# Shaping a nanobody against a DUF4352 domain

A protein surface that mixes hydrophobic side chains, charges and exposed backbone poses a chemical problem: a binder must cover the greasy parts while replacing the hydrogen bonds that polar groups make with water. The target here, a DUF4352 domain-containing protein from Burkholderiales, presents such a surface.

Target sequence: MALAGLLMVAAPWVVWAQTNPAAAAEQSSSEQGVTVKVSAKSIGVAGSPWEFAVVLDTHSADLSDDLVQSATLTTDDGRTFKPTGWVGAPPGGHHREGVLAFDVPAPRPAAVELRIHRPGESAPRSFRWQL

Starting nanobody (VHH): QVQLVESGGGLVQAGGSLRLSCAASGFTNTISVAAWYRQAPGKEREWVAAIIMGDDSTRYADSVKGRFTISRDNAKNTVYLQMNSLKPEDTAVYYCNVLSRSVTRRTANYWGQGTQVTVSA

All structures and binding effects here are computed, not measured, and may be mistaken. Residues are numbered sequentially along each chain, without an antibody scheme. Every mutation is in the nanobody, whose binding loops are CDR1, CDR2 and CDR3. Each trial is compared with the parent sequence, meaning the best design so far. The starting nanobody has no reliable modelled position on the target, so what its residues touch is unknown.

## S32R, I52K and R101F

How does affinity respond when Ser32 in CDR1 and Ile52 in CDR2 become positively charged, and Arg101 in CDR3 becomes phenylalanine?

Predicted affinity decreases, and the parent sequence stays. Neither design docks convincingly, so contacts cannot explain the loss.

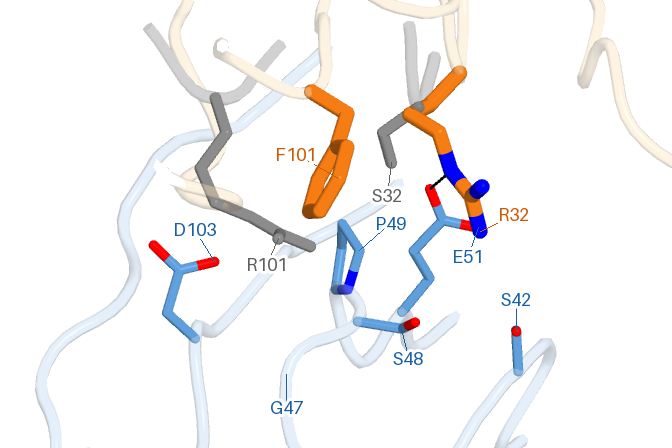
R101F and S32R, with old side chains gray, new ones orange, and target residues, including Pro49, Glu51 and Asp103, blue. The close-ups each come from a single predicted structure, whose polar contacts are dashed; the text follows the consensus of the predictions, so the two can differ.

## S32A, S57N and T107V

Is the binder stronger or weaker when Ser32 and CDR3's Thr107 lose their hydroxyls and CDR2's Ser57 becomes asparagine?

Weaker, by prediction. Its placement remains uncertain, and no single mutation can be blamed.

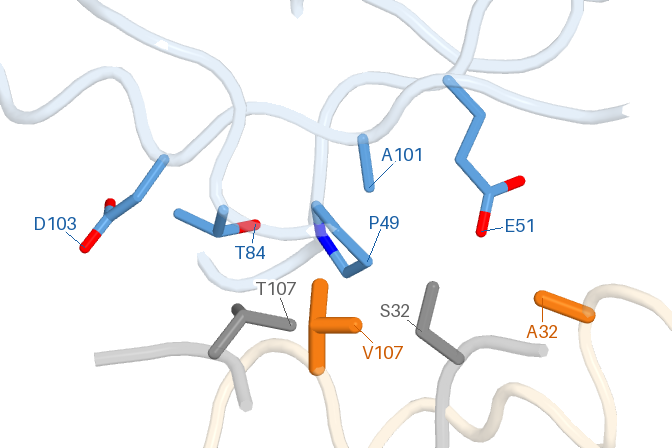
T107V and S32A with target Pro49, Glu51 and Thr84.

## N97Y, R101K and T107Y

With tyrosines replacing Asn97 and Thr107, and lysine replacing Arg101, all in CDR3, does binding match, exceed or fall short of the parent sequence's?

It is predicted to fall short. The added rings offer more surface to bury, yet no dependable interface emerges.

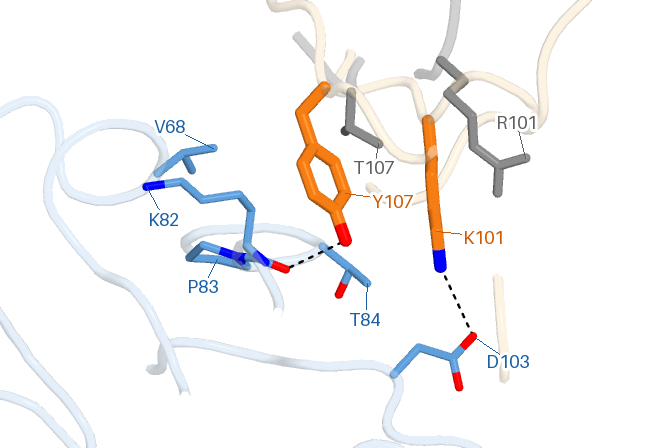
T107Y and R101K with target Lys82, Thr84 and Asp103, the old binder overlaid on the new pose.

## S57H, N97S and A108L

Would you keep a variant with histidine for Ser57 in CDR2, plus serine for Asn97 and leucine for Ala108 in CDR3?

Drop it; predicted binding suffers. The structure is too uncertain to say why.

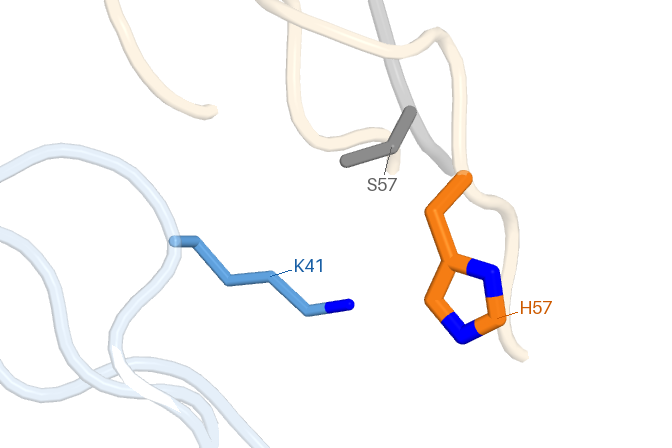
S57H with target Lys41.

## A50I, L99V and T107L

What happens to affinity when CDR2's Ala50 grows to isoleucine, while in CDR3 Leu99 shrinks to valine and Thr107 becomes leucine?

Computed affinity falls. The loops are greasier overall but still find no clear seat on the target.

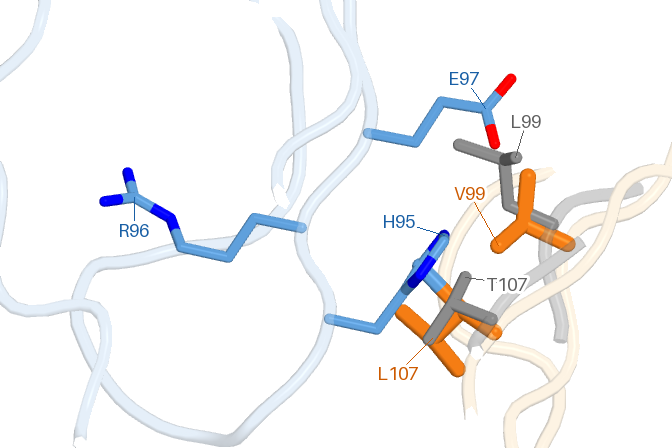
T107L and L99V with target His95, Arg96 and Glu97, the old binder overlaid on the new pose.

## V33I, D55E and L99I

Does one conservative mutation per loop, at Val33, Asp55 and Leu99, make a stronger binder or a weaker one?

A weaker one is predicted. Shapes change while charges stay, and the binding geometry remains unresolved.

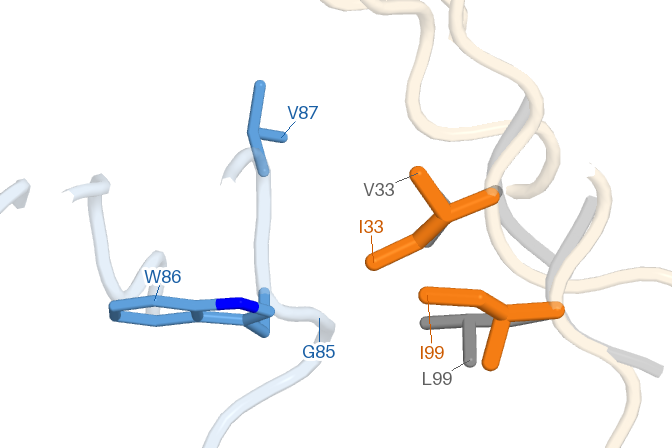
V33I and L99I with target Gly85, Trp86 and Val87, the old binder overlaid on the new pose.

## V33I, S100T and T104R

Does binding hold up when CDR1's Val33 and CDR3's Ser100 each gain a carbon and CDR3's Thr104 becomes arginine?

It is expected to fall short of the parent sequence, with no trustworthy contacts to interpret.

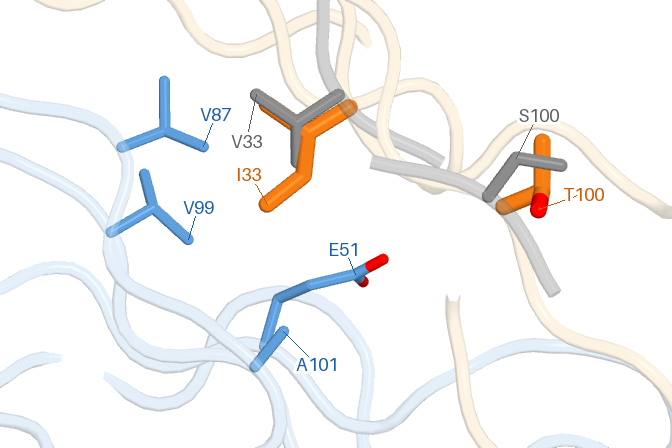
V33I and S100T with target Glu51, Val87 and Val99.

## V33I, T104R and R105G

Would you keep Ile33 and Arg104 if Arg105 became glycine, shifting a positive charge along CDR3 and loosening its backbone?

Drop this variant; modelled binding worsens. V33I recurs in losing variants but is never tested alone, so its own effect is unknown.

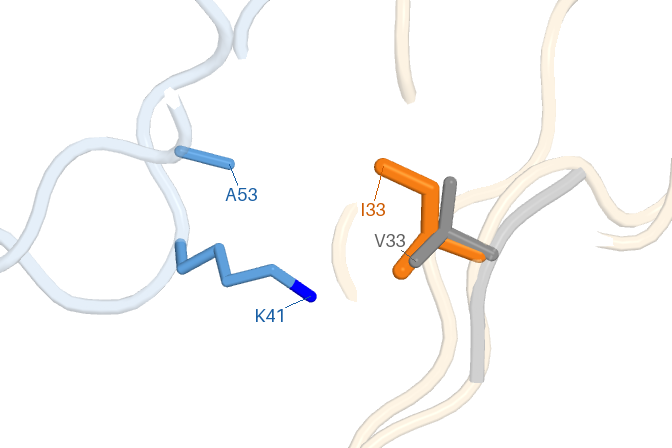
V33I with target Lys41 and Ala53, the old binder overlaid on the new pose.

## V33H, I52L and T107H

How is affinity affected by histidines replacing Val33 in CDR1 and Thr107 in CDR3, with leucine for Ile52 in CDR2?

Predicted affinity declines, and no credible complex forms to suggest a cause.

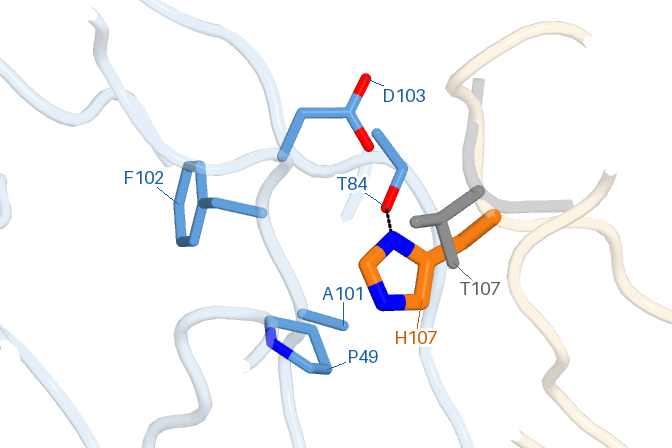
T107H with target Pro49, Thr84 and Asp103.

## S32M

Is the binder stronger or weaker with a long, hydrophobic methionine in place of CDR1's small, polar Ser32?

Weaker, as modelled. This time the loss belongs to one mutation, though its structural cause is unclear. The parent sequence is still the starting nanobody.

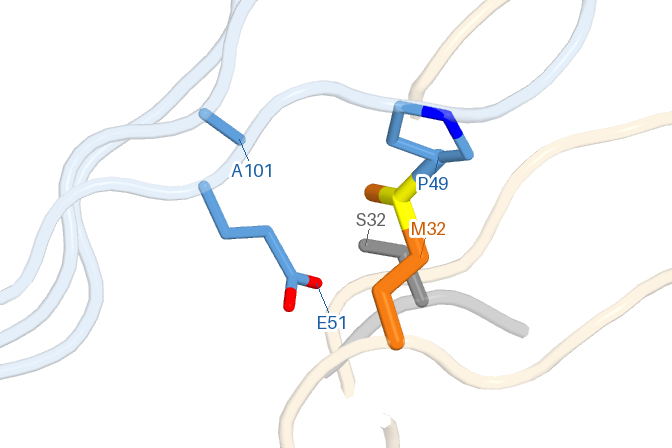
S32M with target Pro49, Glu51 and Ala101.

## G54Y

If CDR2's Gly54, which has no side chain, becomes tyrosine, does binding match, exceed or trail the parent sequence's?

It exceeds it by a wide predicted margin, and G54Y is carried forward. The nanobody now takes a definite position, with Tyr54 hydrogen-bonding to target Asn20 and resting against Asn20, Lys41, Ser42 and Val45. The new side chain probably anchors CDR2, and losing glycine may also steady the loop.

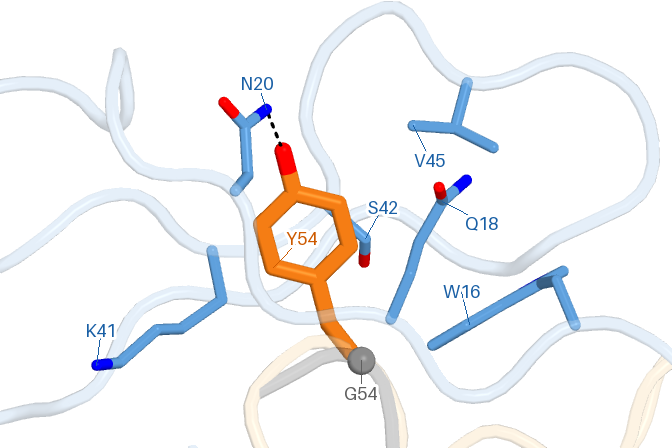
G54Y with target Asn20, Lys41, Ser42 and Val45, the old binder overlaid on the new pose.

## T28V, S32N and Y54R

In CDR1, Thr28 grazes target Pro12, while Ser32 meets target Pro49 and hydrogen-bonds to Glu51. Tyr54 lies against the target patch around Lys41. Would you keep valine, asparagine and arginine in their respective places?

Drop them; predicted binding suffers badly, and the defined pose is lost. Arg54 may be repelled by target Lys41, and Asn32 may disrupt the bond to Glu51, but the trial cannot separate these effects.

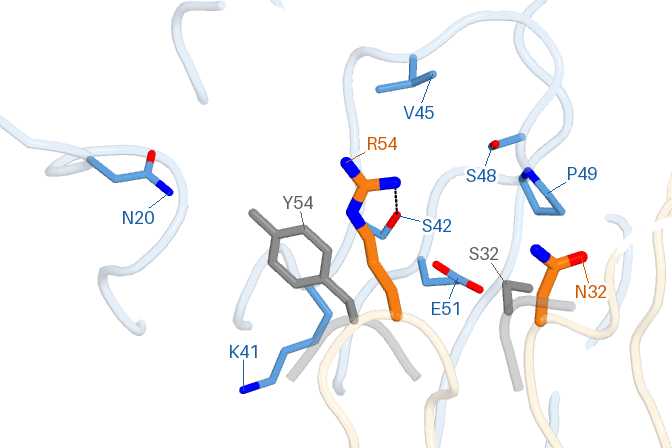
Y54R and S32N with target Asn20, Lys41, Pro49 and Glu51.

## Y54Q, R106Y and T107V

Tyr54 hydrogen-bonds to target Asn20. In CDR3, Arg106 only brushes target Asp103, while Thr107 touches target Pro49 and Thr84 and bonds to Asp103 through both backbone and side chain. What do glutamine, tyrosine and valine, respectively, do to affinity?

Predicted affinity increases, and all three enter the parent sequence. Gln54 leans on target Lys41 and hydrogen-bonds to the backbone of Lys41 and Ser42. Tyr106 lies against target Asp103. Val107 loses the hydroxyl's bond but keeps the other contacts and reaches target Phe102.

Elsewhere, binder Arg101 meets target Pro49 and binder Arg105 forms a backbone-to-backbone bond with target Val104, while binder Thr30 and Ser32 lose their packing against target Ser48 and Pro49. A better-seated CDR3 may explain the gain, though no mutation earns the credit alone.

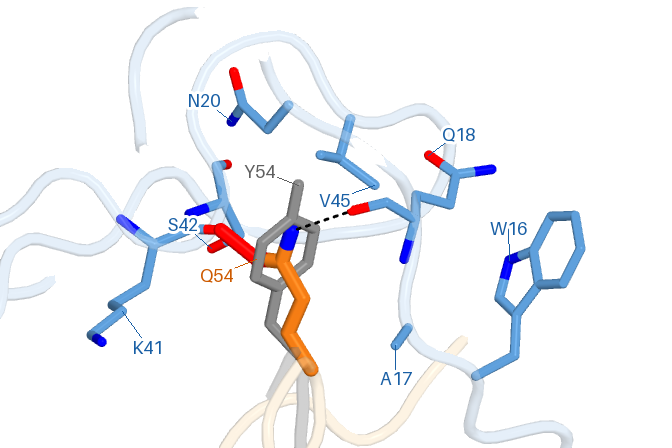
Y54Q with target Asn20, Lys41 and Ser42.

## Q54Y, R59Y and Y106R

Gln54 bonds to the target backbone, and Tyr106 contacts target Asp103. Arg59 in CDR2 touches target Glu97 but sits near the like-charged Lys41. Does restoring Tyr54 and Arg106, with tyrosine at 59, give a stronger binder or a weaker one?

A stronger one is predicted, and it becomes the parent sequence. Tyr59 rests on target Ala53 and Glu97, Tyr54 on target Gln18, Lys41 and Val45, and Arg106 on target Asp103. Binder Ser57 gains a hydrogen bond to target Lys41, and binder Ser32 returns to target Pro49. Relief of repulsion near Lys41 is a plausible reason, although R59Y is not tested alone.

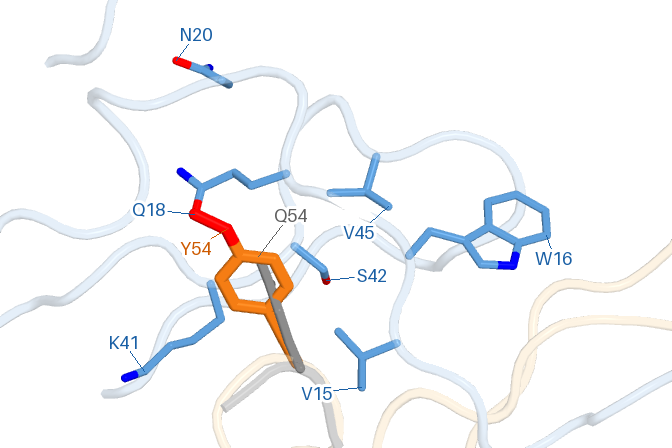
Q54Y with target Gln18, Lys41 and Val45.

## R106N

Arg106 lies against target Asp103. With a shorter, neutral asparagine there, does binding match, exceed or fall short of the parent sequence's?

It roughly matches it in the prediction, so the parent sequence stays. Asn106 scarcely reaches Asp103, suggesting that this side-chain contact contributes little.

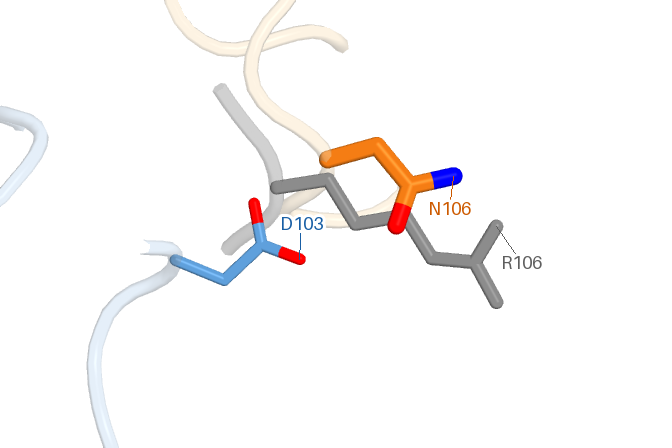
R106N with target Asp103.

## What does this target want from a binder?

The best design carries G54Y, R59Y and T107V and is predicted to bind far better than the start, with a well-defined interface.

Final sequence: QVQLVESGGGLVQAGGSLRLSCAASGFTNTISVAAWYRQAPGKEREWVAAIIMYDDSTYYADSVKGRFTISRDNAKNTVYLQMNSLKPEDTAVYYCNVLSRSVTRRVANYWGQGTQVTVSA

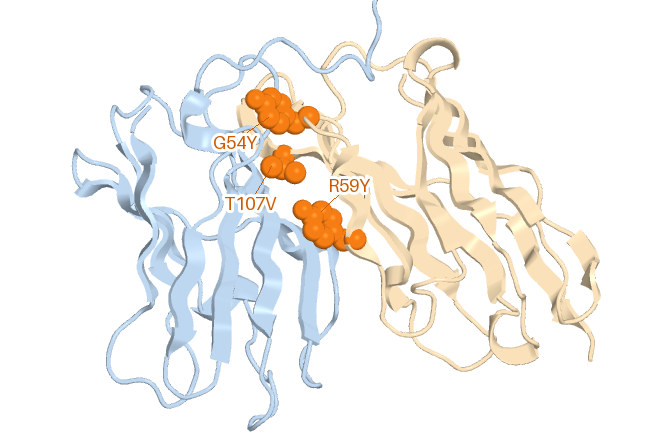
The whole final complex, with the target pale blue, the binder pale orange and side chains that differ from the start as orange spheres.

The predictions most clearly favor a substantial, neutral side chain at binder position 54, beside target Lys41. Tyrosine helps on its own, and glutamine appears compatible. Binder Asp55 forms a salt bridge with that lysine, Ser57 hydrogen-bonds to it and Ile52 lies against it, while uncharged Tyr59 sits nearby.

In CDR3, the models favor backbone hydrogen bonds to target Asp103 and Val104, with a compact valine at 107 against target Pro49. Position 106 seems tolerant. Context matters, since T107V also appears in a losing variant that still has Gly54.

Unchanged residues complete the modelled interface. Binder Ala24, Ile31, Met53, Val79 and Val98 form a hydrophobic cradle for target Trp13, binder Trp47 covers target Val87 to Ala89, and binder Lys65 pairs with target Glu97.

The predictions argue against replacing the small, polar Ser32 beside target Glu51, as every variant that does so fares worse. More tentatively, they disfavor positive charge at binder positions 52, 54 and 59, near target Lys41.